# Swaps in a minibinder against the PTS system cellobiose-specific IIA component

Target, the PTS system cellobiose-specific IIA component from Bacillota: MDEHNEVVMNLIVNAGNAKSSAMEAVYAAKKSDFETAKEKFKEANDQINKAHNTQTGLITAEANEENIKINLIMVHAQDHLMTAITFIDLARELVDFYEIMSTEKK

Starting binder: NDESTPAGRAERRNRITYEIYSAGAELGIDAVDDEGLSAEEAFEVGLREVKRQAAKLPNSPVRRAITPDQFRDFFTTALALHRLSQ

A model of the two together, with the target as the first chain:
């Protein structure tokens, strides 16, 4: 498999798994298990950080070489990364909400 | 150990998910090349393999992360890349 194609396919998988881990954090928070929720966000962030570093490397190469061609398949992989970042941000707000709710029960 | 840390669990999930989706995509691409199936028919061939391999996993977050929708996107992308290399 072309190394470029493998990077694209791995970005898609990493982004999907990041969303899945973030959703698991929300489920843990629903059970007031905020320690597990914290660990699940770390898992999600690790997946996103790897994909983001790959993206940054491609942007840097483009800026330096001017010859890198962008195609729709690369854009598609990038869309998965951006949506996963947004999904994680929203999931954090949900976990924060559950944490507030748990401390207001008296 | 790797599975005792969030980074290790993330890596294991990625490896397993990638391997299962790749196995399904290879069968689907072969169905297009060797049998002349449509992309949708080939997707169903690949999805059957994805489901078969996922069923071997214990009931776990990794197994639940494997979905038909995620495989559809993986396969559609892999098939497009395959056709570009022809």
């Amino acid at each position: 498999m072309d190394e470029h194609n493998e990077v694209v396919m791995n970005l898609i998988v990493n982004a999907g798994n990041a969303k899945s881990s973030a959703m698991e954090a929300v489920y843990a928070a629903k059970k007031s298990d905020f320690e597990t929720a914290k660990e699940k966000f770390k898992e999600a962030n690790d997946q996103i950080n790897k994909a983001h570093n790959t993206q940054t490397g491609l942007i840097t190469a483009e800026a330096n070489e001017e010859n890198i061609k962008i195609n729709l398949i690369m854009v598609h992989a990038q869309d998965h990364l951006m949506t996963a970042i947004t999904f994680i941000d929203l999931a954090r707000e949900l976990v924060d909400f559950y944490e507030i709710m748990s401390t207001e029960k008296k | 150990n790797d599975e005792s840390t969030p980074a290790g669990r993330a890596e294991r999930r990625n490896r397993i998910t990638y391997e299962i989706y790749s196995a399904g995509a290879e069968l689907g691409i072969d169905a297009v090349d060797d049998e002349g199936l449509s992309a949708e028919e080939a997707f169903e061939v690949g999805l059957r393999e994805v489901k078969r391999q996922a069923a071997k996993l214990p009931n776990s977050p990794v197994r639940r992360a494997i979905t038909p929708d995620q495989f559809r996107d993986f396969f559609t992308t892999a098939l497009a890349l395959h056709r570009l290399s022809q």

All structures and changes in binding were computed, not measured.

## Design 1

The predicted outcome of swapping binder glutamate 11 to tyrosine and tyrosine 18 to aspartate was a large loss of binding. In helix 1, Tyr18 had packed against target Met9, Asn10 and Val13, while Glu11 only grazed target Lys50. No reliable pose emerged. A charge probably suited that largely nonpolar patch poorly, though neither swap was tested alone.

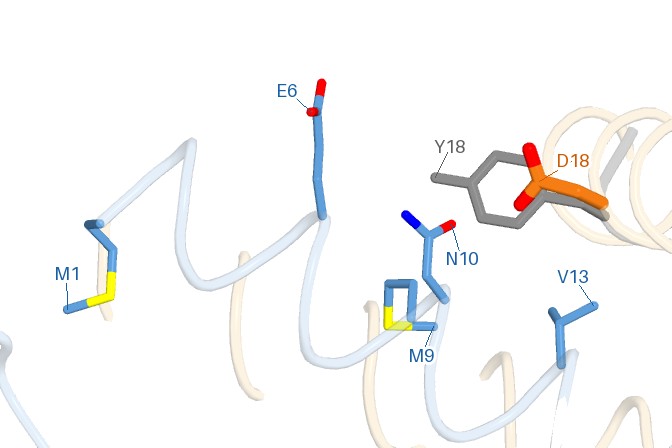
Tyrosine 18 to aspartate near target Met9, Asn10 and Val13, with the old side chain gray, the new one orange and target residues blue. The close-ups each come from a single predicted structure, whose polar contacts are dashed; the discussion ignores those that don't recur across predictions.

## Design 2

Bottom line on alanine 10 to histidine: poorer predicted binding. Ala10 in helix 1 had rested against target Gln47 and made a backbone hydrogen bond with it. The variant could not be placed confidently, perhaps because this close approach left no room for a ring.

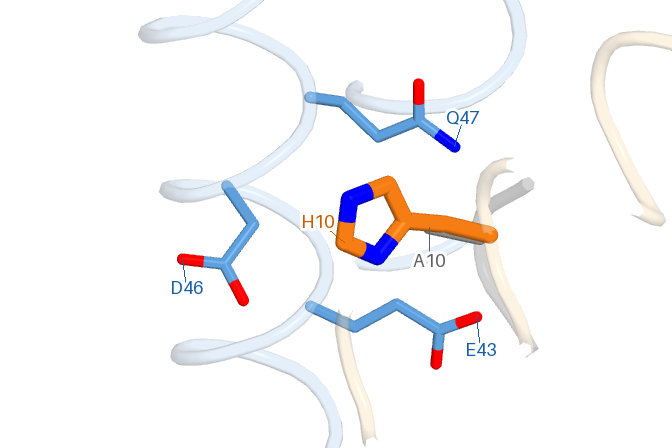
Alanine 10 to histidine near target Glu43, Asp46 and Gln47.

## Design 3

With tyrosine 21 to phenylalanine and glutamate 35 to tyrosine, the predicted interface was likely better than the parent's. Either ring at position 21 only brushed target Val13, and position 35 made no lasting target contact before or after. The contacts did not explain the gain. This design became the parent.

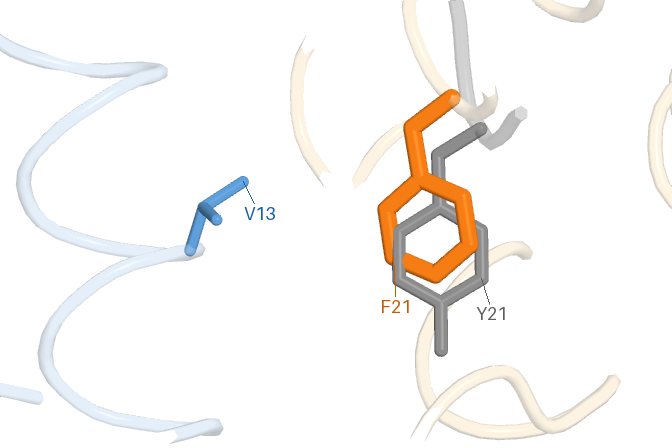
Tyrosine 21 to phenylalanine beside target Val13.

## Design 4

The modelled outcome of alanine 10 to serine, tyrosine 18 to methionine and threonine 77 to phenylalanine was a large loss of binding, with no dependable pose. Ala10 had packed on target Gln47, Tyr18 on the target's Met9–Val13 patch, and Thr77 in helix 3 on target Met9 and Ile12. Disturbing three packing sites together left the cause unresolved.

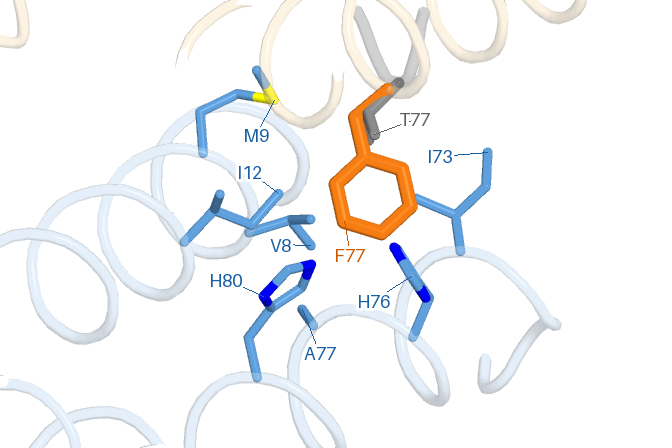
Threonine 77 to phenylalanine near target Met9, Ile12, Ile73 and His76.

## Design 5

Bottom line on arginine 13 to serine and alanine 78 to leucine: much poorer predicted binding. Arg13 in helix 1 had packed on target Asn17, hydrogen-bonded to target Ser21 and formed a salt bridge with target Glu24. Serine hardly reached the target. Leu78 added packing on target Met1 and Met9, and binder Arg64 paired with target Glu24, but these gains apparently did not compensate.

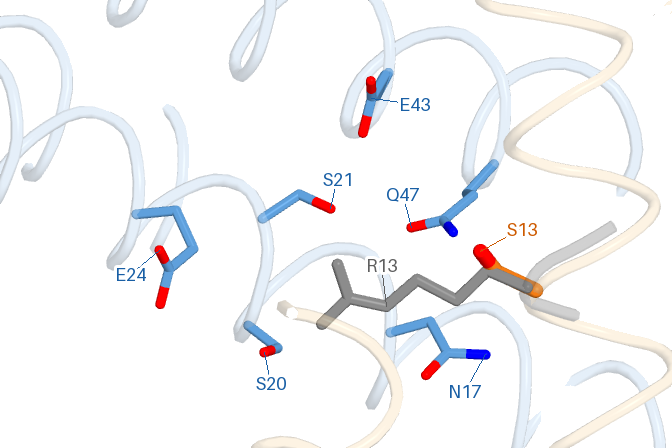
Arginine 13 to serine near target Asn17, Ser21 and Glu24.

## Design 6

With arginine 13 to histidine, alanine 78 to arginine and leucine 81 to threonine, the predicted interface was likely far worse than the parent's. No trustworthy pose resulted. Leu81 in helix 3 had packed on target Asn5, Met9 and Ile73. Making it smaller and more polar, putting a charge near target Met9 and shortening side chain 13 could each have contributed.

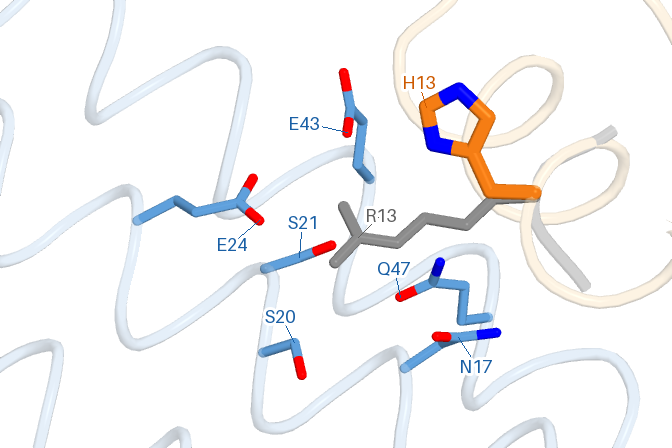
Arginine 13 to histidine near target Asn17, Ser21 and Glu24, with the variant laid onto the parent's pose.

## Design 7

The predicted outcome of arginine 9 to glutamate, phenylalanine 21 to glycine and leucine 84 to isoleucine was a large loss of binding. Arg9's salt bridges with target Glu39 and Glu43 vanished, and charge repulsion was a plausible cause. Gly21 also lost the light touch on target Val13 and may have loosened helix 1. Position 84 still only skimmed target Ile73.

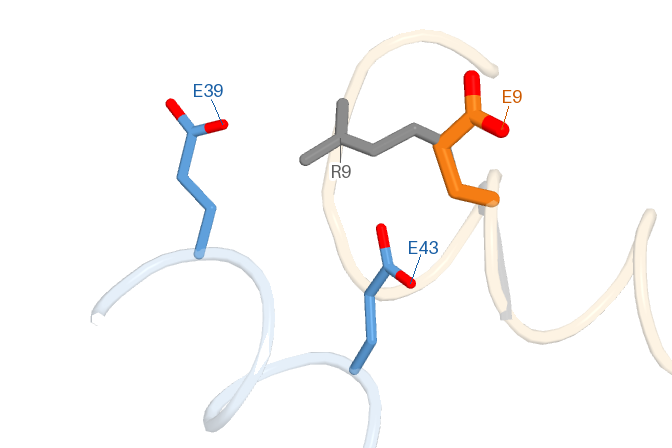
Arginine 9 to glutamate near target Glu39 and Glu43.

## Design 8

Bottom line on threonine 17 to serine, aspartate 73 to serine and threonine 77 to asparagine: much poorer modelled binding. Lacking threonine's methyl group, Ser17 kept its hydrogen bond to target Asn17 but stopped packing on target Val13. Ser73 bonded to target His80 but no longer to His76. Asn77 extended its packing to target Ile73, though an amide probably suited those nonpolar neighbors poorly.

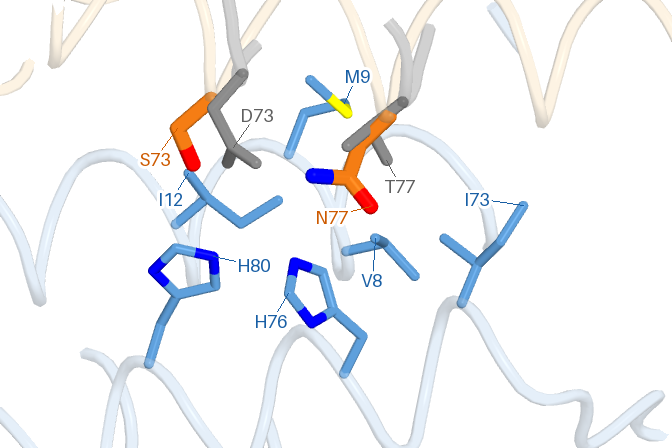
Threonine 77 to asparagine and aspartate 73 to serine near target Met9, Ile12, Ile73, His76 and His80.

## Design 9

With threonine 77 to methionine, the predicted interface was likely worse than the parent's. Methionine retained packing on target Met9 and Ile12 and also reached target Ile73 and His76, so extra contact did not bring a gain. Together with the phenylalanine and asparagine variants, this suggested that the site preferred compact, branched threonine.

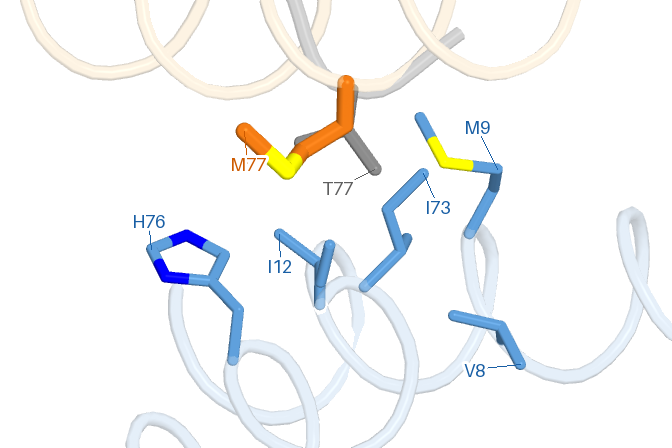
Threonine 77 to methionine near target Met9, Ile12, Ile73 and His76.

## Design 10

The computed outcome of alanine 7 to tryptophan, glutamate 11 to aspartate and arginine 13 to tryptophan was a large loss of binding. In the parent, Ala7 lay against target Asp46 with a backbone hydrogen bond, and Glu11 formed a salt bridge with target Lys50. The variant's placement was uncertain, possibly because two bulky rings crowded helix 1's binding face.

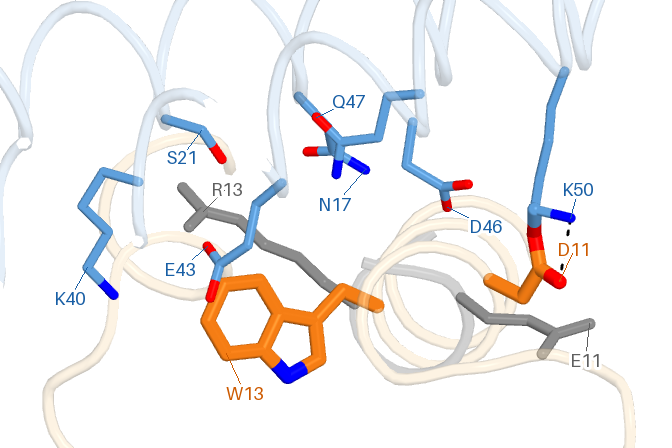
Arginine 13 to tryptophan and glutamate 11 to aspartate near target Asn17, Ser21, Gln47 and Lys50.

## Design 11

Bottom line on threonine 17 to isoleucine and alanine 80 to leucine: much poorer predicted binding. Ile17 still packed on target Val13 but had no hydroxyl to bond with target Asn17. Leu80 packed on target Ile73, which alanine had only grazed. Although other contacts appeared, binder Ala7, Arg9 and Asn14 each lost an interaction, suggesting that helix 1 had shifted.

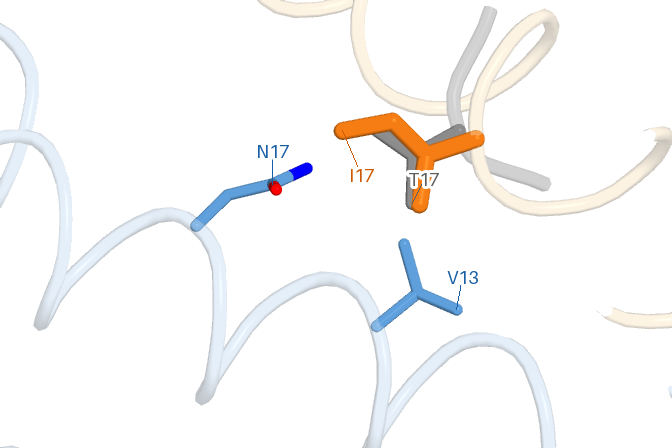
Threonine 17 to isoleucine near target Val13 and Asn17.

## Design 12

With alanine 7 to glycine, phenylalanine 74 to valine and alanine 78 to glycine, the predicted interface was likely worse than the parent's. Gly7 kept the backbone hydrogen bond to target Asp46 but lost the packing. Phe74 in helix 3 had covered target Met9 and Val13, whereas valine reached only Met9. Position 78 remained marginal. Thinner packing and helix-weakening glycines were both plausible causes.

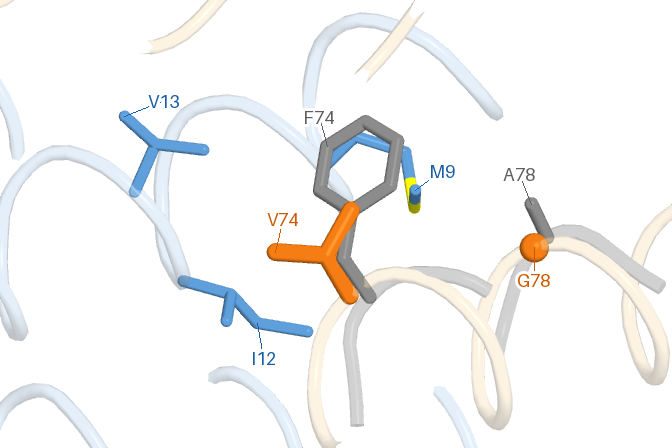
Phenylalanine 74 to valine and alanine 78 to glycine near target Met9, Ile12 and Val13.

## Design 13

The predicted outcome of glutamate 11 to aspartate, tyrosine 18 to asparagine and aspartate 73 to glutamine was a large loss of binding. Asp11 preserved the salt bridge with target Lys50. Asn18, however, packed only on target Val13, abandoning Met9 and Asn10. Gln73 leaned on target His80 without aspartate's hydrogen bonds to that residue and His76. These latter two swaps seemed the likelier causes.

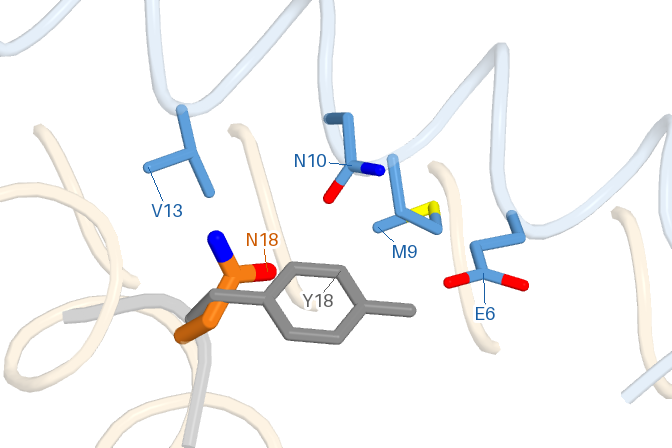
Tyrosine 18 to asparagine near target Met9, Asn10 and Val13.

## Design 14

Bottom line on arginine 13 to methionine: improved predicted binding. Methionine kept the packing on target Asn17 and gave up the bonds to target Ser21 and Glu24, but also removed a positive charge close to target Lys40. Binder Arg64 took over the Glu24 salt bridge. Given the serine, histidine and tryptophan designs, a long, flexible side chain may have mattered more here than charge. This design became the parent.

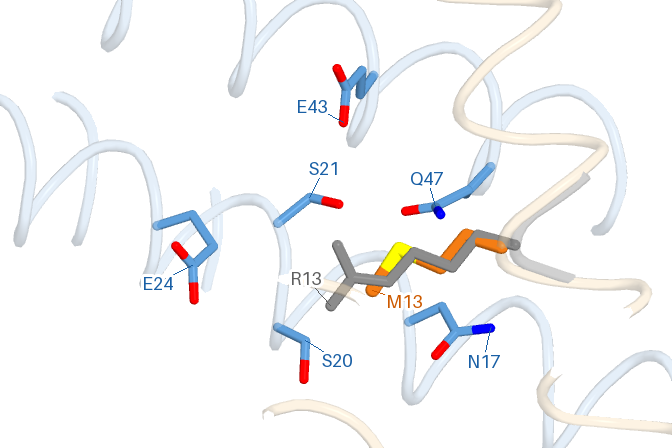
Arginine 13 to methionine near target Asn17, Ser21 and Glu24.

## Design 15

With asparagine 59 to leucine, isoleucine 66 to alanine and threonine 67 to valine, the predicted interface was likely better than the parent's. None of these loop and helix 3 positions had held a steady target contact, and afterward only Ala66 brushed target Ser20. The effect seemed indirect: binder Ser60 gained a hydrogen bond and packing with target Glu24, and binder Val62 packed on target Met23. Binder Met13 and Thr17 stopped packing on target Asn17, and binder Pro61 on Glu24. All three swaps were carried forward.

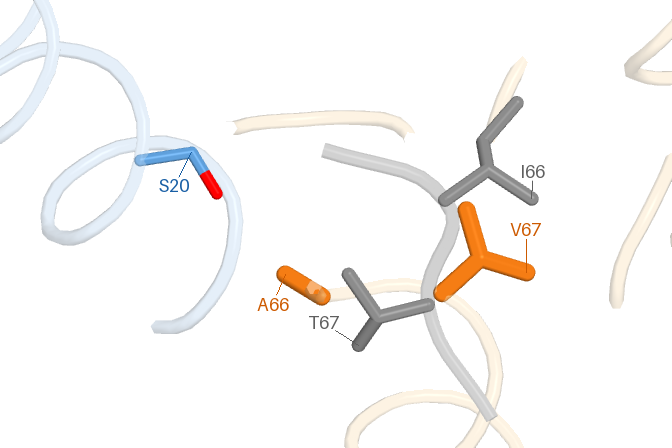
Isoleucine 66 to alanine and threonine 67 to valine near target Ser20, with the old binder laid onto the new pose.

## Design 16

The predicted outcome of serine 60 to methionine, valine 62 to glutamate and leucine 81 to isoleucine was no real change in binding. Met60 packed on target Glu24 without serine's hydrogen bond. Glu62 brought a like charge near that glutamate and lost contact with target Met23, while Ile81 lost target Met9. The contacts did not explain this tolerance. The parent was retained.

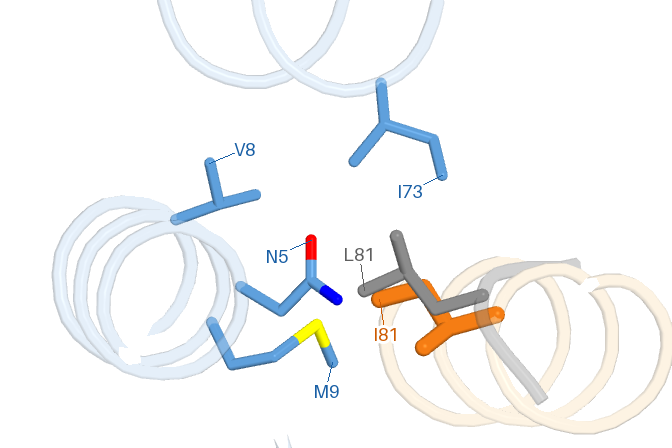
Leucine 81 to isoleucine near target Asn5, Met9 and Ile73.

## Design 17

Bottom line on threonine 17 to alanine and phenylalanine 74 to methionine: much poorer predicted binding. Ala17 lost its hydrogen bond to target Asn17 and scarcely touched target Val13. Met74, like valine earlier, packed only on target Met9. Both swaps thus withdrew from Val13, a plausible cause, and binder Asp73 also lost its hydrogen bonds to the target histidines.

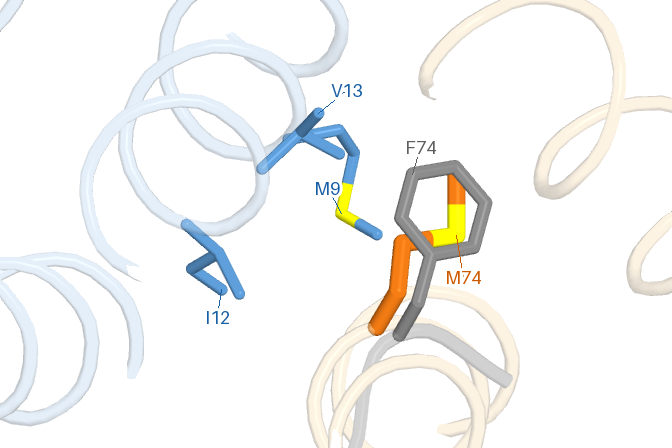
Phenylalanine 74 to methionine near target Met9, Ile12 and Val13.

## What the predictions favored

Design 15 was best overall, with a confidently modelled interface and far better predicted binding than the start. It combined Met13, Phe21, Tyr35, Leu59, Ala66 and Val67.

Final binder: NDESTPAGRAERMNRITYEIFSAGAELGIDAVDDYGLSAEEAFEVGLREVKRQAAKLPLSPVRRAAVPDQFRDFFTTALALHRLSQ

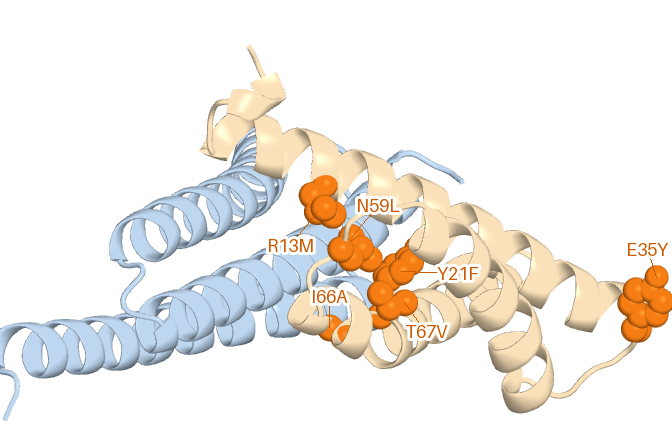
The final complex, with the target pale blue, the binder pale orange and side chains that differ from the start as orange spheres.

The predictions favored covering the target's nonpolar Met9, Ile12, Val13 and Ile73 with aromatic Tyr18 and Phe74, compact Thr77 and an aliphatic residue at 81. Binder Thr17 offered both a methyl for target Val13 and a hydroxyl for target Asn17.

Around that patch, they favored complementary polar groups: binder Arg9 for target Glu39 and Glu43, an acid at 11 for target Lys50, and Asp73 for target His76 and His80. Small alanines at 7 and 10 let helix 1 sit close, and uncharged methionine suited position 13. In the final model, binder Asn14 also bonded to target Asn14 and Asn17, and binder Ser60, Val62, Arg63 and Gln70 engaged the target between Gly16 and Tyr27, though Asn14, Arg63 and Gln70 were never swapped.

The predictions disfavored bulk at binder positions 7, 10 and 77, an acid at 9, losing the rings at 18 and 74, and replacing Thr17 or Asp73. Only the swaps at 10, 13 and 77 were ever tested singly, so the other preferences remained inferences from combined changes.